# ArsR-family regulator: minibinder changes

The target is a transcriptional regulator of the ArsR family from Eubacteriales; the sequence may cover only one domain of it.

Target sequence: MSNKYAENVGLFKALADMNRLMIVDMLSCGELCACNILEKFHITQPTLSHHMKILCDCGLVSGRKEGKWMYYSLNSEKVQDFKNFLCAITIDKEDCICKEGECNCGKE

Starting binder sequence: SPDRRKIAESMQVVNELASDYSPEVVSALREIIEEAKSLEEVKEGVRRVAEVDSEAEEMMEFLKEVWEQ

Computed backbone of the complex, before any changes:
């Protein structure tokens, strides 16, 4: 029993920042070192650490340490689940939340 | 000096994180850093706020990256 709305609200909140959207876009091409990400922004390393913590905590990004460097990649399964969620709540469907409760949605 | 640089970078980090934290916490940390005459005053002031505010505690963990350079 999971609350899919509560789980996915966290993902929307994590992406409600221009830097984090750009970071996700950059990672779409493959794994990147924190240094490569930092070169594209005029922010401090602690600020990048902050953004990456948010993206990792929500599950969209996975981090790994190799030596002294952090490397980041998209969690493709989590990204796909998120895309599926957005699709599911925006299409006309028989099992919509309104129809389960005998709703009069759609009456003029 | 190294301390002055770290104090300046601490302010930069607070300003860069501001959009993800409450205005009240951000304002408190800015005032602490602005009024501090040493890095130790910054650390002590931030720790005091972090003792009673979870957002400040989170921000302090990122500030430690500056302080521990």
């Amino acid at each position: 029993m999971s609350n899919k709305y509560a789980e996915n609200v966290g993902l929307f909140k994590a992406l409600a920042d221009m830097n984090r959207l750009m970071i996700v876009d950059m990672l779409s091409c493959g794994e990147l070192c924190a240094c490569n990400i930092l070169e594209k922004f005029h922010i401090t390393q602690p600020t990048l650490s902050h953004h990456m913590k948010i993206l990792c905590d929500c599950g969209l990004v996975s981090g790994r340490k190799e030596g002294k460097w952090m490397y980041y990649s998209l969690n493709s399964e989590k990204v796909q689940d998120f895309k599926n969620f957005l699709c599911a709540i925006t299409i006309d469907k028989e099992d919509c939340i309104c129809k389960e409760g005998e709703c009069n949605c759609g009456k003029e | 000096s190294p301390d002055r640089r770290k104090i300046a970078e601490s302010m930069q980090v607070v300003n860069e994180l501001a959009s993800d934290y409450s205005p009240e916490v951000v304002s408190a940390l800015r005032e602490i850093i602005e009024e501090a005459k040493s890095l130790e005053e910054v650390k002590e002031g931030v720790r005091r706020v972090a003792e009673v505010d979870s957002e400040a505690e989170e921000m302090m963990e990122f500030l430690k990256e500056v302080w521990e350079q």

Every structure and every outcome on this page comes from computation; nothing here has been measured in an experiment.

## L17→T

For the L17→T variant, predicted affinity for the target stays about level with the parent, which here is the starting design. The parent is kept. Position 17 is on the binder's helix 1, where L17 lies against the target's T47 and H50, both on a helix. T17 touches the same two residues. Around it, the binder's Y21 gains an H-bond to the target's H50, while the binder's V13 loses its contact with the target's T44. Threonine is smaller and more polar than leucine, but it probably still has enough bulk to cover this spot, which would fit the level result.

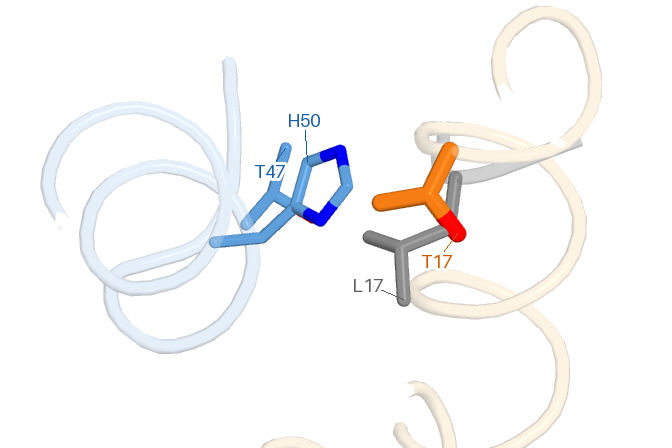
L17→T on the binder, with the old side chain in gray, the new one in orange and the target's T47 and H50 in blue. Here and below, any dashes link polar atoms that lie close in one sampled model; only those that persist from model to model count as bonds in the text.

## V66→Y

V66→Y in the binder, when compared with the parent, produces looser predicted binding. The change is dropped. V66 is on helix 4 and sits at the margin of the interface, only just within reach of the target's P46. With tyrosine there, the model no longer settles on a reliable placement of the binder, so no new contacts can be read for Y66. The likely problem is size: a large aromatic ring replaces a compact side chain at a place where the parent has only a light touch on the proline.

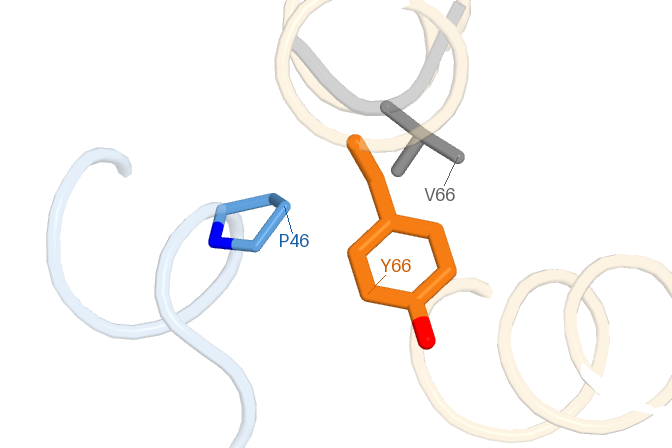
V66→Y on helix 4 of the binder, shown with the target's P46.

## Y21→K

The Y21→K variant's predicted grip on the target is much looser than before, and the parent stays. Y21 is in the loop that follows helix 1, and its ring rests against the target's H50. With K21, the model cannot place the complex with any confidence, and that contact can't be counted on. Lysine swaps a flat aromatic ring for a flexible, positively charged chain. A plausible reading is that the histidine favors an aromatic neighbor here and gains little from a charged one.

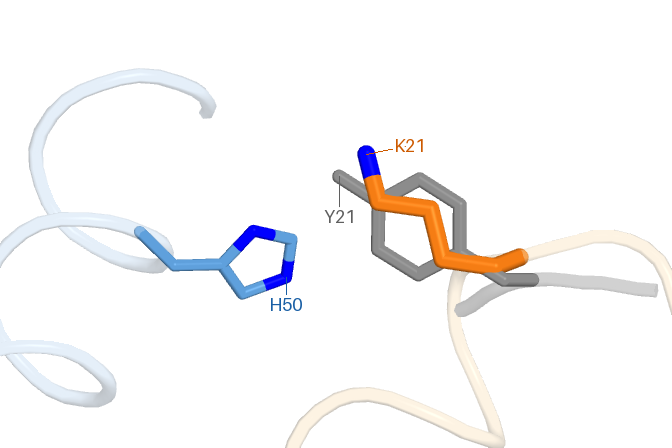
Y21→K in the loop after the binder's helix 1, shown with the target's H50.

## E65→M

Predicted engagement of the target by the E65→M variant intensifies, so M65 is carried forward and becomes part of the parent. Position 65 is on helix 4. E65 touches the target's P46 and forms an H-bond to S49. M65 gives up that H-bond but spreads over more of the surface, touching Q45, P46 and S49. Methionine is uncharged, long and flexible. The inference is that broader nonpolar contact around the proline is worth more here than the single H-bond the glutamate makes.

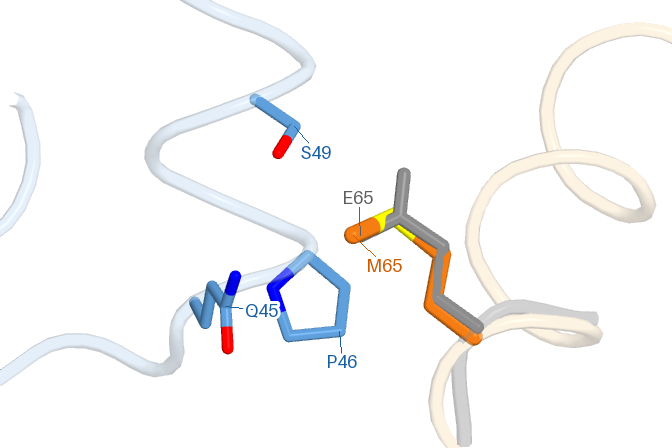
E65→M on helix 4 of the binder, shown with the target's Q45, P46 and S49.

## L17→A

With L17→A, the binder is now predicted to bind the target far less readily. The change is not kept. In the parent, which now carries M65, L17 still covers the target's T47 and H50 from helix 1. Alanine leaves only a methyl group in that place, and the model finds no dependable arrangement of the two chains. The loss of bulk is the probable cause. Threonine at the same position holds level in the starting design, and it is larger than alanine, so the two results agree that some side-chain volume is needed here.

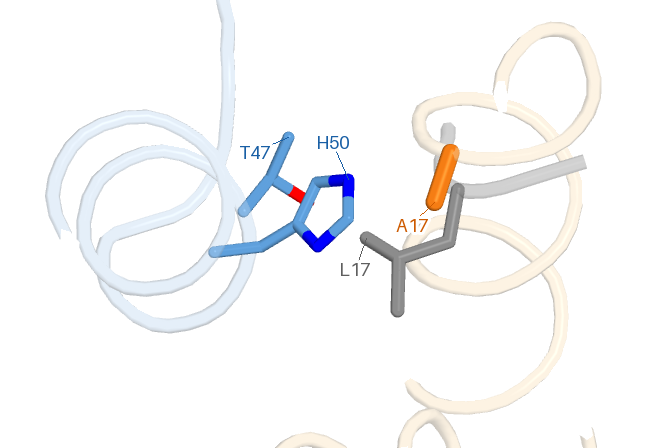
L17→A on helix 1 of the binder, shown with the target's T47 and H50.

## M65→Y

For the M65→Y variant, predicted affinity for the target falls a long way relative to the parent, and M65 remains. M65 lies over the target's Q45, P46 and S49. Y65 is also able to make nonpolar contact, yet the predicted complex loses its definition and none of those contacts can be confirmed. Tyrosine is bulkier and more rigid than methionine, so the inference is that this spot cannot easily take in a large ring, even though it does well with a long, pliable chain.

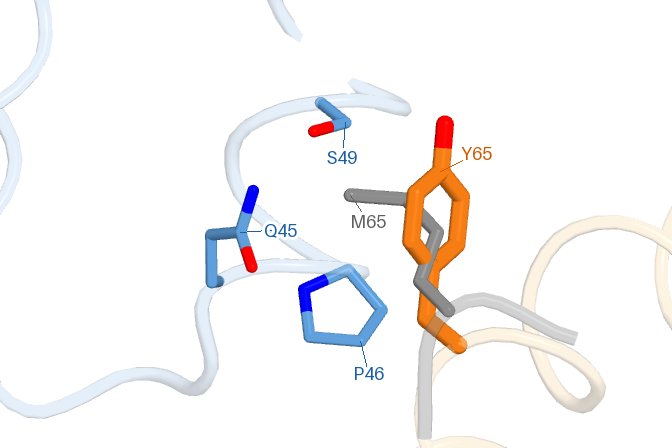
M65→Y on helix 4 of the binder, shown with the target's Q45, P46 and S49.

## M65→L

M65→L in the binder, when compared with the parent, produces looser predicted binding, and the parent is unchanged. Here the complex can still be read. L65 keeps its contact with the target's P46 but no longer touches Q45 or S49, both of which M65 reaches. Leucine is as nonpolar as methionine but shorter, so the loss is probably one of reach, not of chemical character.

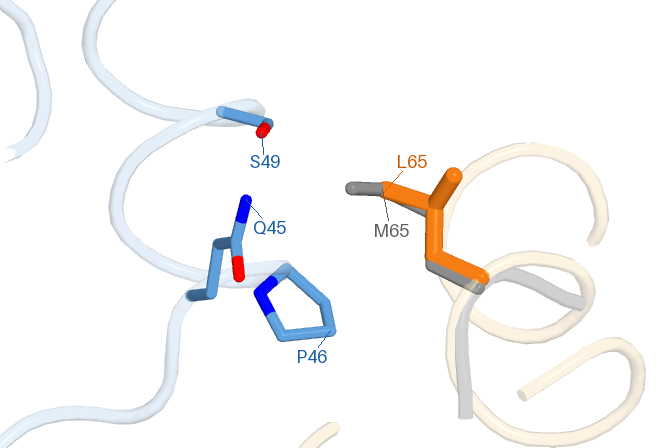
M65→L on helix 4 of the binder, shown with the target's Q45, P46 and S49.

## E16→F

The E16→F variant's predicted grip on the target is far looser than before, and E16 stays. This helix 1 residue is one of the busiest in the interface. Its side chain H-bonds to the backbone of the target's T44 and to the side chains of T44 and T47, and it also lies against I43, T44 and T47. F16 can make none of those H-bonds, and the model gives no trustworthy pose for it. The simplest inference is that the two threonines and the exposed backbone need a polar partner, which an aromatic ring cannot be.

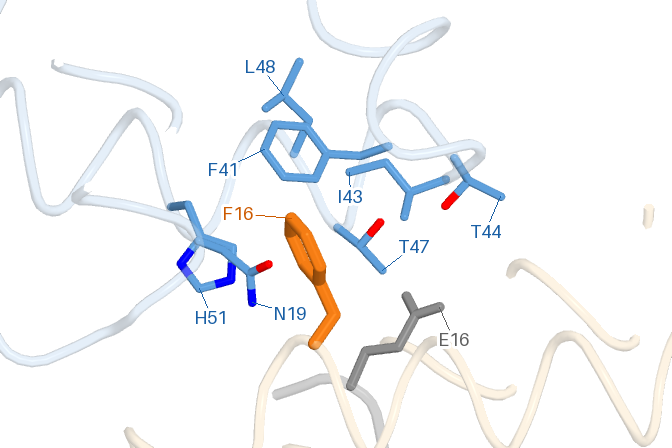
E16→F on helix 1 of the binder, shown with target residues including I43, T44 and T47.

## A36→G

Predicted engagement of the target by the A36→G variant wanes, and the parent is retained. Position 36 is in a loop of the binder, away from the interface; neither A36 nor G36 has a lasting contact with the target. The one recorded difference is elsewhere, where the binder's Y21 gains an H-bond to the target's H50. That would not be expected to weaken binding, so the contacts do not explain the result. Glycine does make a backbone more flexible, and a less firmly held loop is one possible cause.

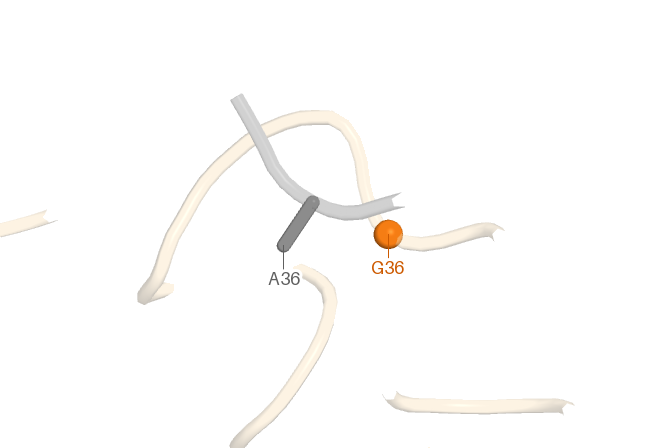
A36→G in a loop of the binder, with no target residue close enough to be drawn.

## M65→I

With M65→I, the binder is now predicted to bind the target less readily, and M65 is kept once more. I65 touches the target's P46 but not Q45 or S49, the same reduced set of contacts that L65 has. Isoleucine is nonpolar, but it is shorter than methionine and branches close to the backbone. Again the likely shortfall is reach: the proline is covered, while the residues on either side of it are not.

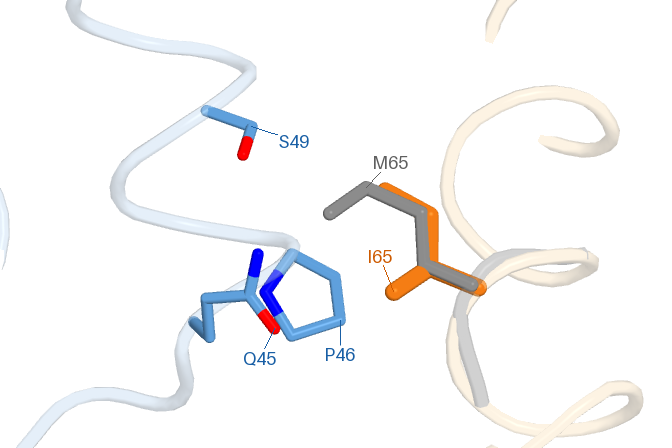
M65→I on helix 4 of the binder, shown with the target's Q45, P46 and S49.

## D20→E

For the D20→E variant, predicted affinity for the target falls far below that of the parent, so D20 stays. D20 is near the end of helix 1. It forms a salt bridge with the target's R20 and an H-bond to H50, and it also lies against H50. The cost is the target's D17, a negative charge close by. Glutamate has the same charge and is only slightly longer, yet the model cannot settle on a pose. The inference is that charge alone isn't enough, and that the length of the acid also matters in this crowded, charged spot.

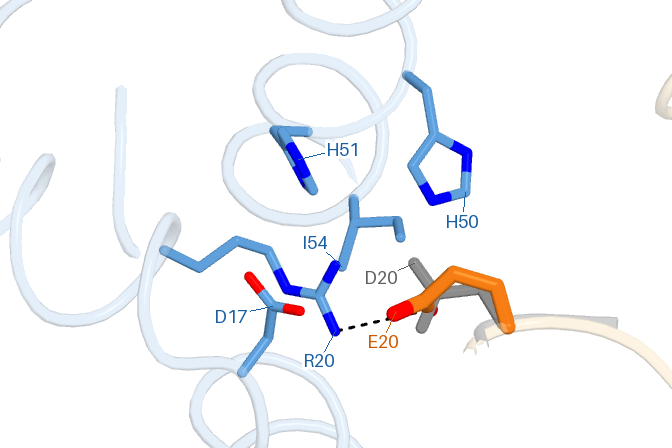
D20→E on helix 1 of the binder, shown with target residues including D17, R20 and H50.

## E16→D

E16→D in the binder, when compared with the parent, produces looser predicted binding, and the change is set aside. D16 keeps an H-bond to the target's T47 and still touches it, but both H-bonds to T44 are gone, along with the contacts to I43 and T44. Nearby, the binder's Q12 and V13 also lose their contact with T44, while the binder's D20 picks up one with the target's I54. Aspartate has the right charge but a shorter side chain, so it probably can't serve both threonines at once.

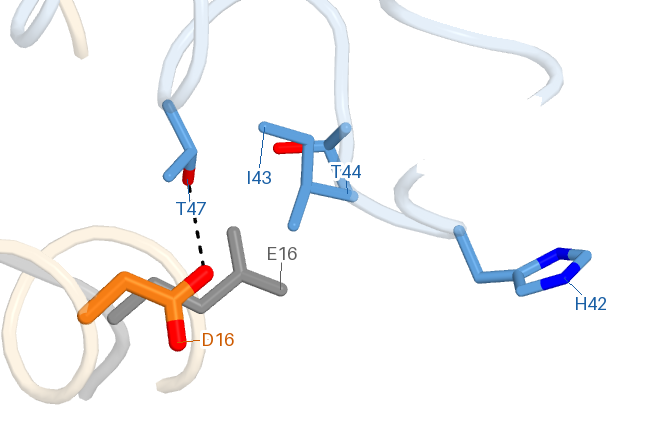
E16→D on helix 1 of the binder, shown with the target's H42, I43, T44 and T47.

## Y21→R

The Y21→R variant's predicted grip on the target is much looser than before, and Y21 remains in the parent. The tyrosine's contact is with the target's H50. R21 leaves the model without a reliable pose, just as K21 does. Both replacements are long and positively charged, and neither has an aromatic ring. The two results together suggest that this place beside the histidine suits tyrosine better than a basic side chain, though they can't separate the loss of the ring from the arrival of the charge.

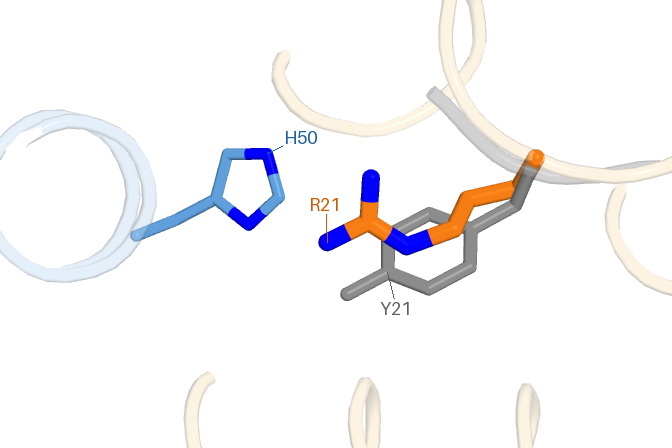
Y21→R laid onto the pose of the earlier design, shown with the target's H50.

## D20→N

Predicted engagement of the target by the D20→N variant wanes sharply, and the parent keeps D20. Asparagine is almost the same size as aspartate and can still form H-bonds, but it has no charge, so it cannot make the salt bridge with the target's R20. The predicted complex is no longer well defined. Loss of the negative charge is the probable reason, and it evidently outweighs any relief from the nearby D17 on the target.

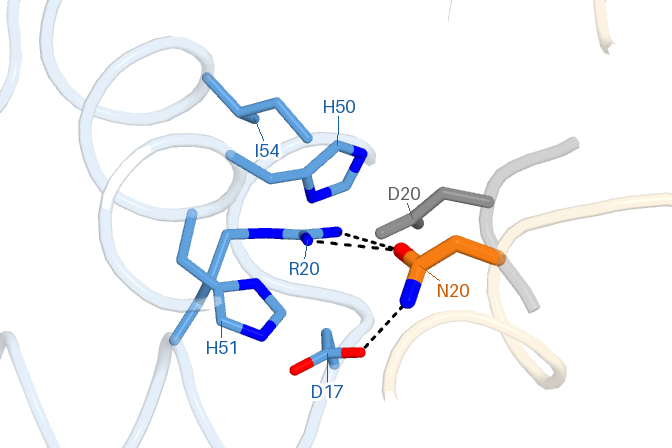
D20→N on helix 1 of the binder, shown with target residues including D17, R20 and H50.

## Q12→M

With Q12→M, the binder is predicted to bind the target about as before, and the parent is left as it is. Q12 is toward the start of the contact stretch on helix 1 and rests against the target's T44. M12 comes only marginally close to that threonine. Exchanging a polar side chain for a nonpolar one of similar length makes little difference, presumably because this position contributes only a small contact in the first place.

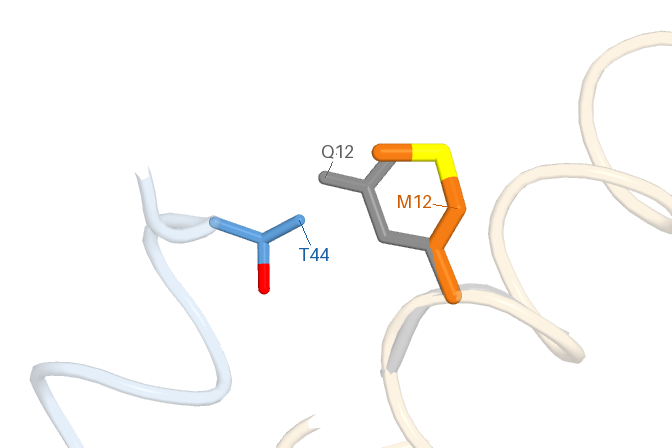
Q12→M on helix 1 of the binder, shown with the target's T44.

## F62→V

For the F62→V variant, predicted affinity for the target rises relative to the parent, and V62 is carried forward. On helix 4, F62 lies against the target's S49 and H50; V62 touches P46 and H50 instead. Changes appear on helix 1 too. The binder's S19 gains an H-bond to the target's D17, while V13 loses contact with P46, L17 with T47, and D20 its packing against H50. More contacts are lost than gained, so the tally does not account for the improvement. A smaller side chain may simply let the two surfaces sit together more comfortably.

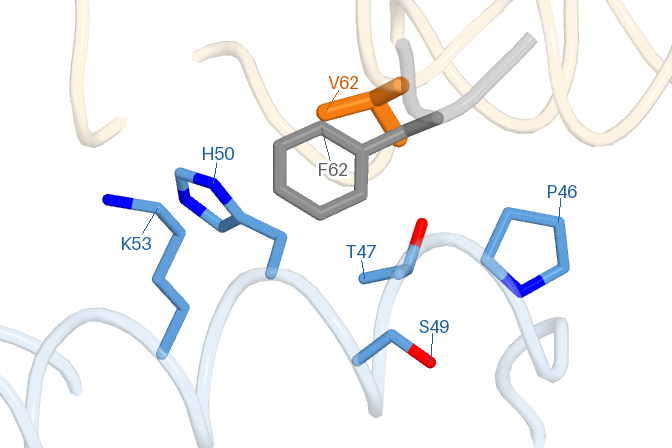
F62→V on helix 4 of the binder, shown with target residues including P46, S49 and H50.

## L17→I

L17→I in the binder, when compared with the parent, produces tighter predicted binding, and I17 is carried forward. In the parent, now with V62, L17 touches only the target's H50. I17 touches both T47 and H50, and the binder's D20 is again in contact with H50. Isoleucine is as nonpolar and as large as leucine but branches nearer the backbone, a shape that probably suits the space between these two target residues better once V62 is in place.

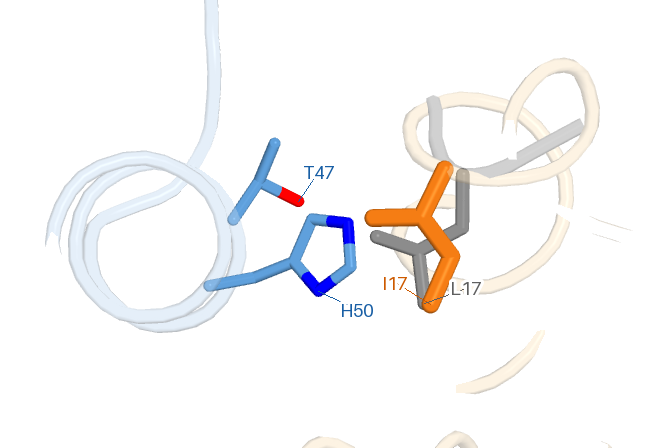
L17→I on helix 1 of the binder, shown with the target's T47 and H50.

## Final design

The best design overall is the one from this last step. It carries E65→M, F62→V and L17→I, and it is predicted to bind far better than the starting design, with a confidently modelled interface.

Final binder sequence: SPDRRKIAESMQVVNEIASDYSPEVVSALREIIEEAKSLEEVKEGVRRVAEVDSEAEEMMEVLKMVWEQ

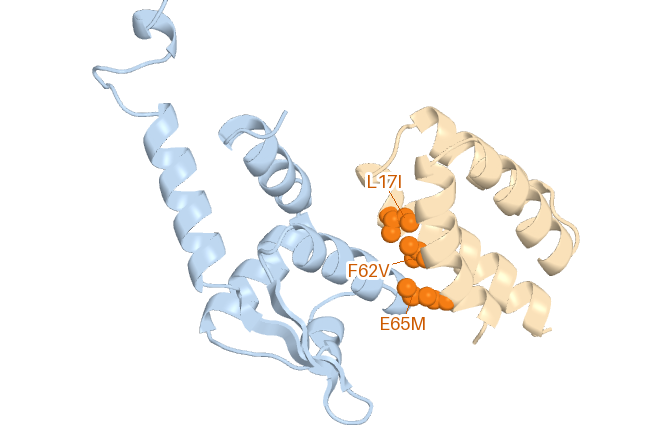
The whole final complex, with the target in pale blue, the binder in pale orange and the side chains that differ from the start as orange spheres.

## What this target wants from a binder

The predictions favor a binder that sets two helices against the stretch from I43 to H50 and also reaches D17 and R20. On helix 1, position 16 calls for a glutamate: it answers T44 and T47 with H-bonds, aspartate falls short, and phenylalanine fares much worse. Position 20 calls for an aspartate facing R20 and H50, since neither the longer acid nor the uncharged amide holds up. Position 17 wants a side chain with some volume over T47 and H50. Isoleucine is the best choice seen, though it was tried only with V62 and M65 present; threonine is level with leucine in the starting design, and alanine is too small.

In the loop after helix 1, tyrosine at position 21 is favored beside H50, and lysine and arginine are best avoided. On helix 4, position 65 favors a long, flexible, nonpolar side chain around P46. Methionine outperforms the original glutamate as well as leucine, isoleucine and tyrosine. Position 62 does better with valine than with phenylalanine, for reasons the contacts leave open, and tyrosine at position 66 is disfavored near P46.

Position 12 appears tolerant, at least of methionine. Position 36 is a reminder that a residue with no target contact can still matter, as glycine there is predicted to weaken binding. Overall, the predictions favor keeping the acids at 16 and 20 exactly as they are and seeking gains in the size and shape of the nonpolar side chains around P46, T47 and H50.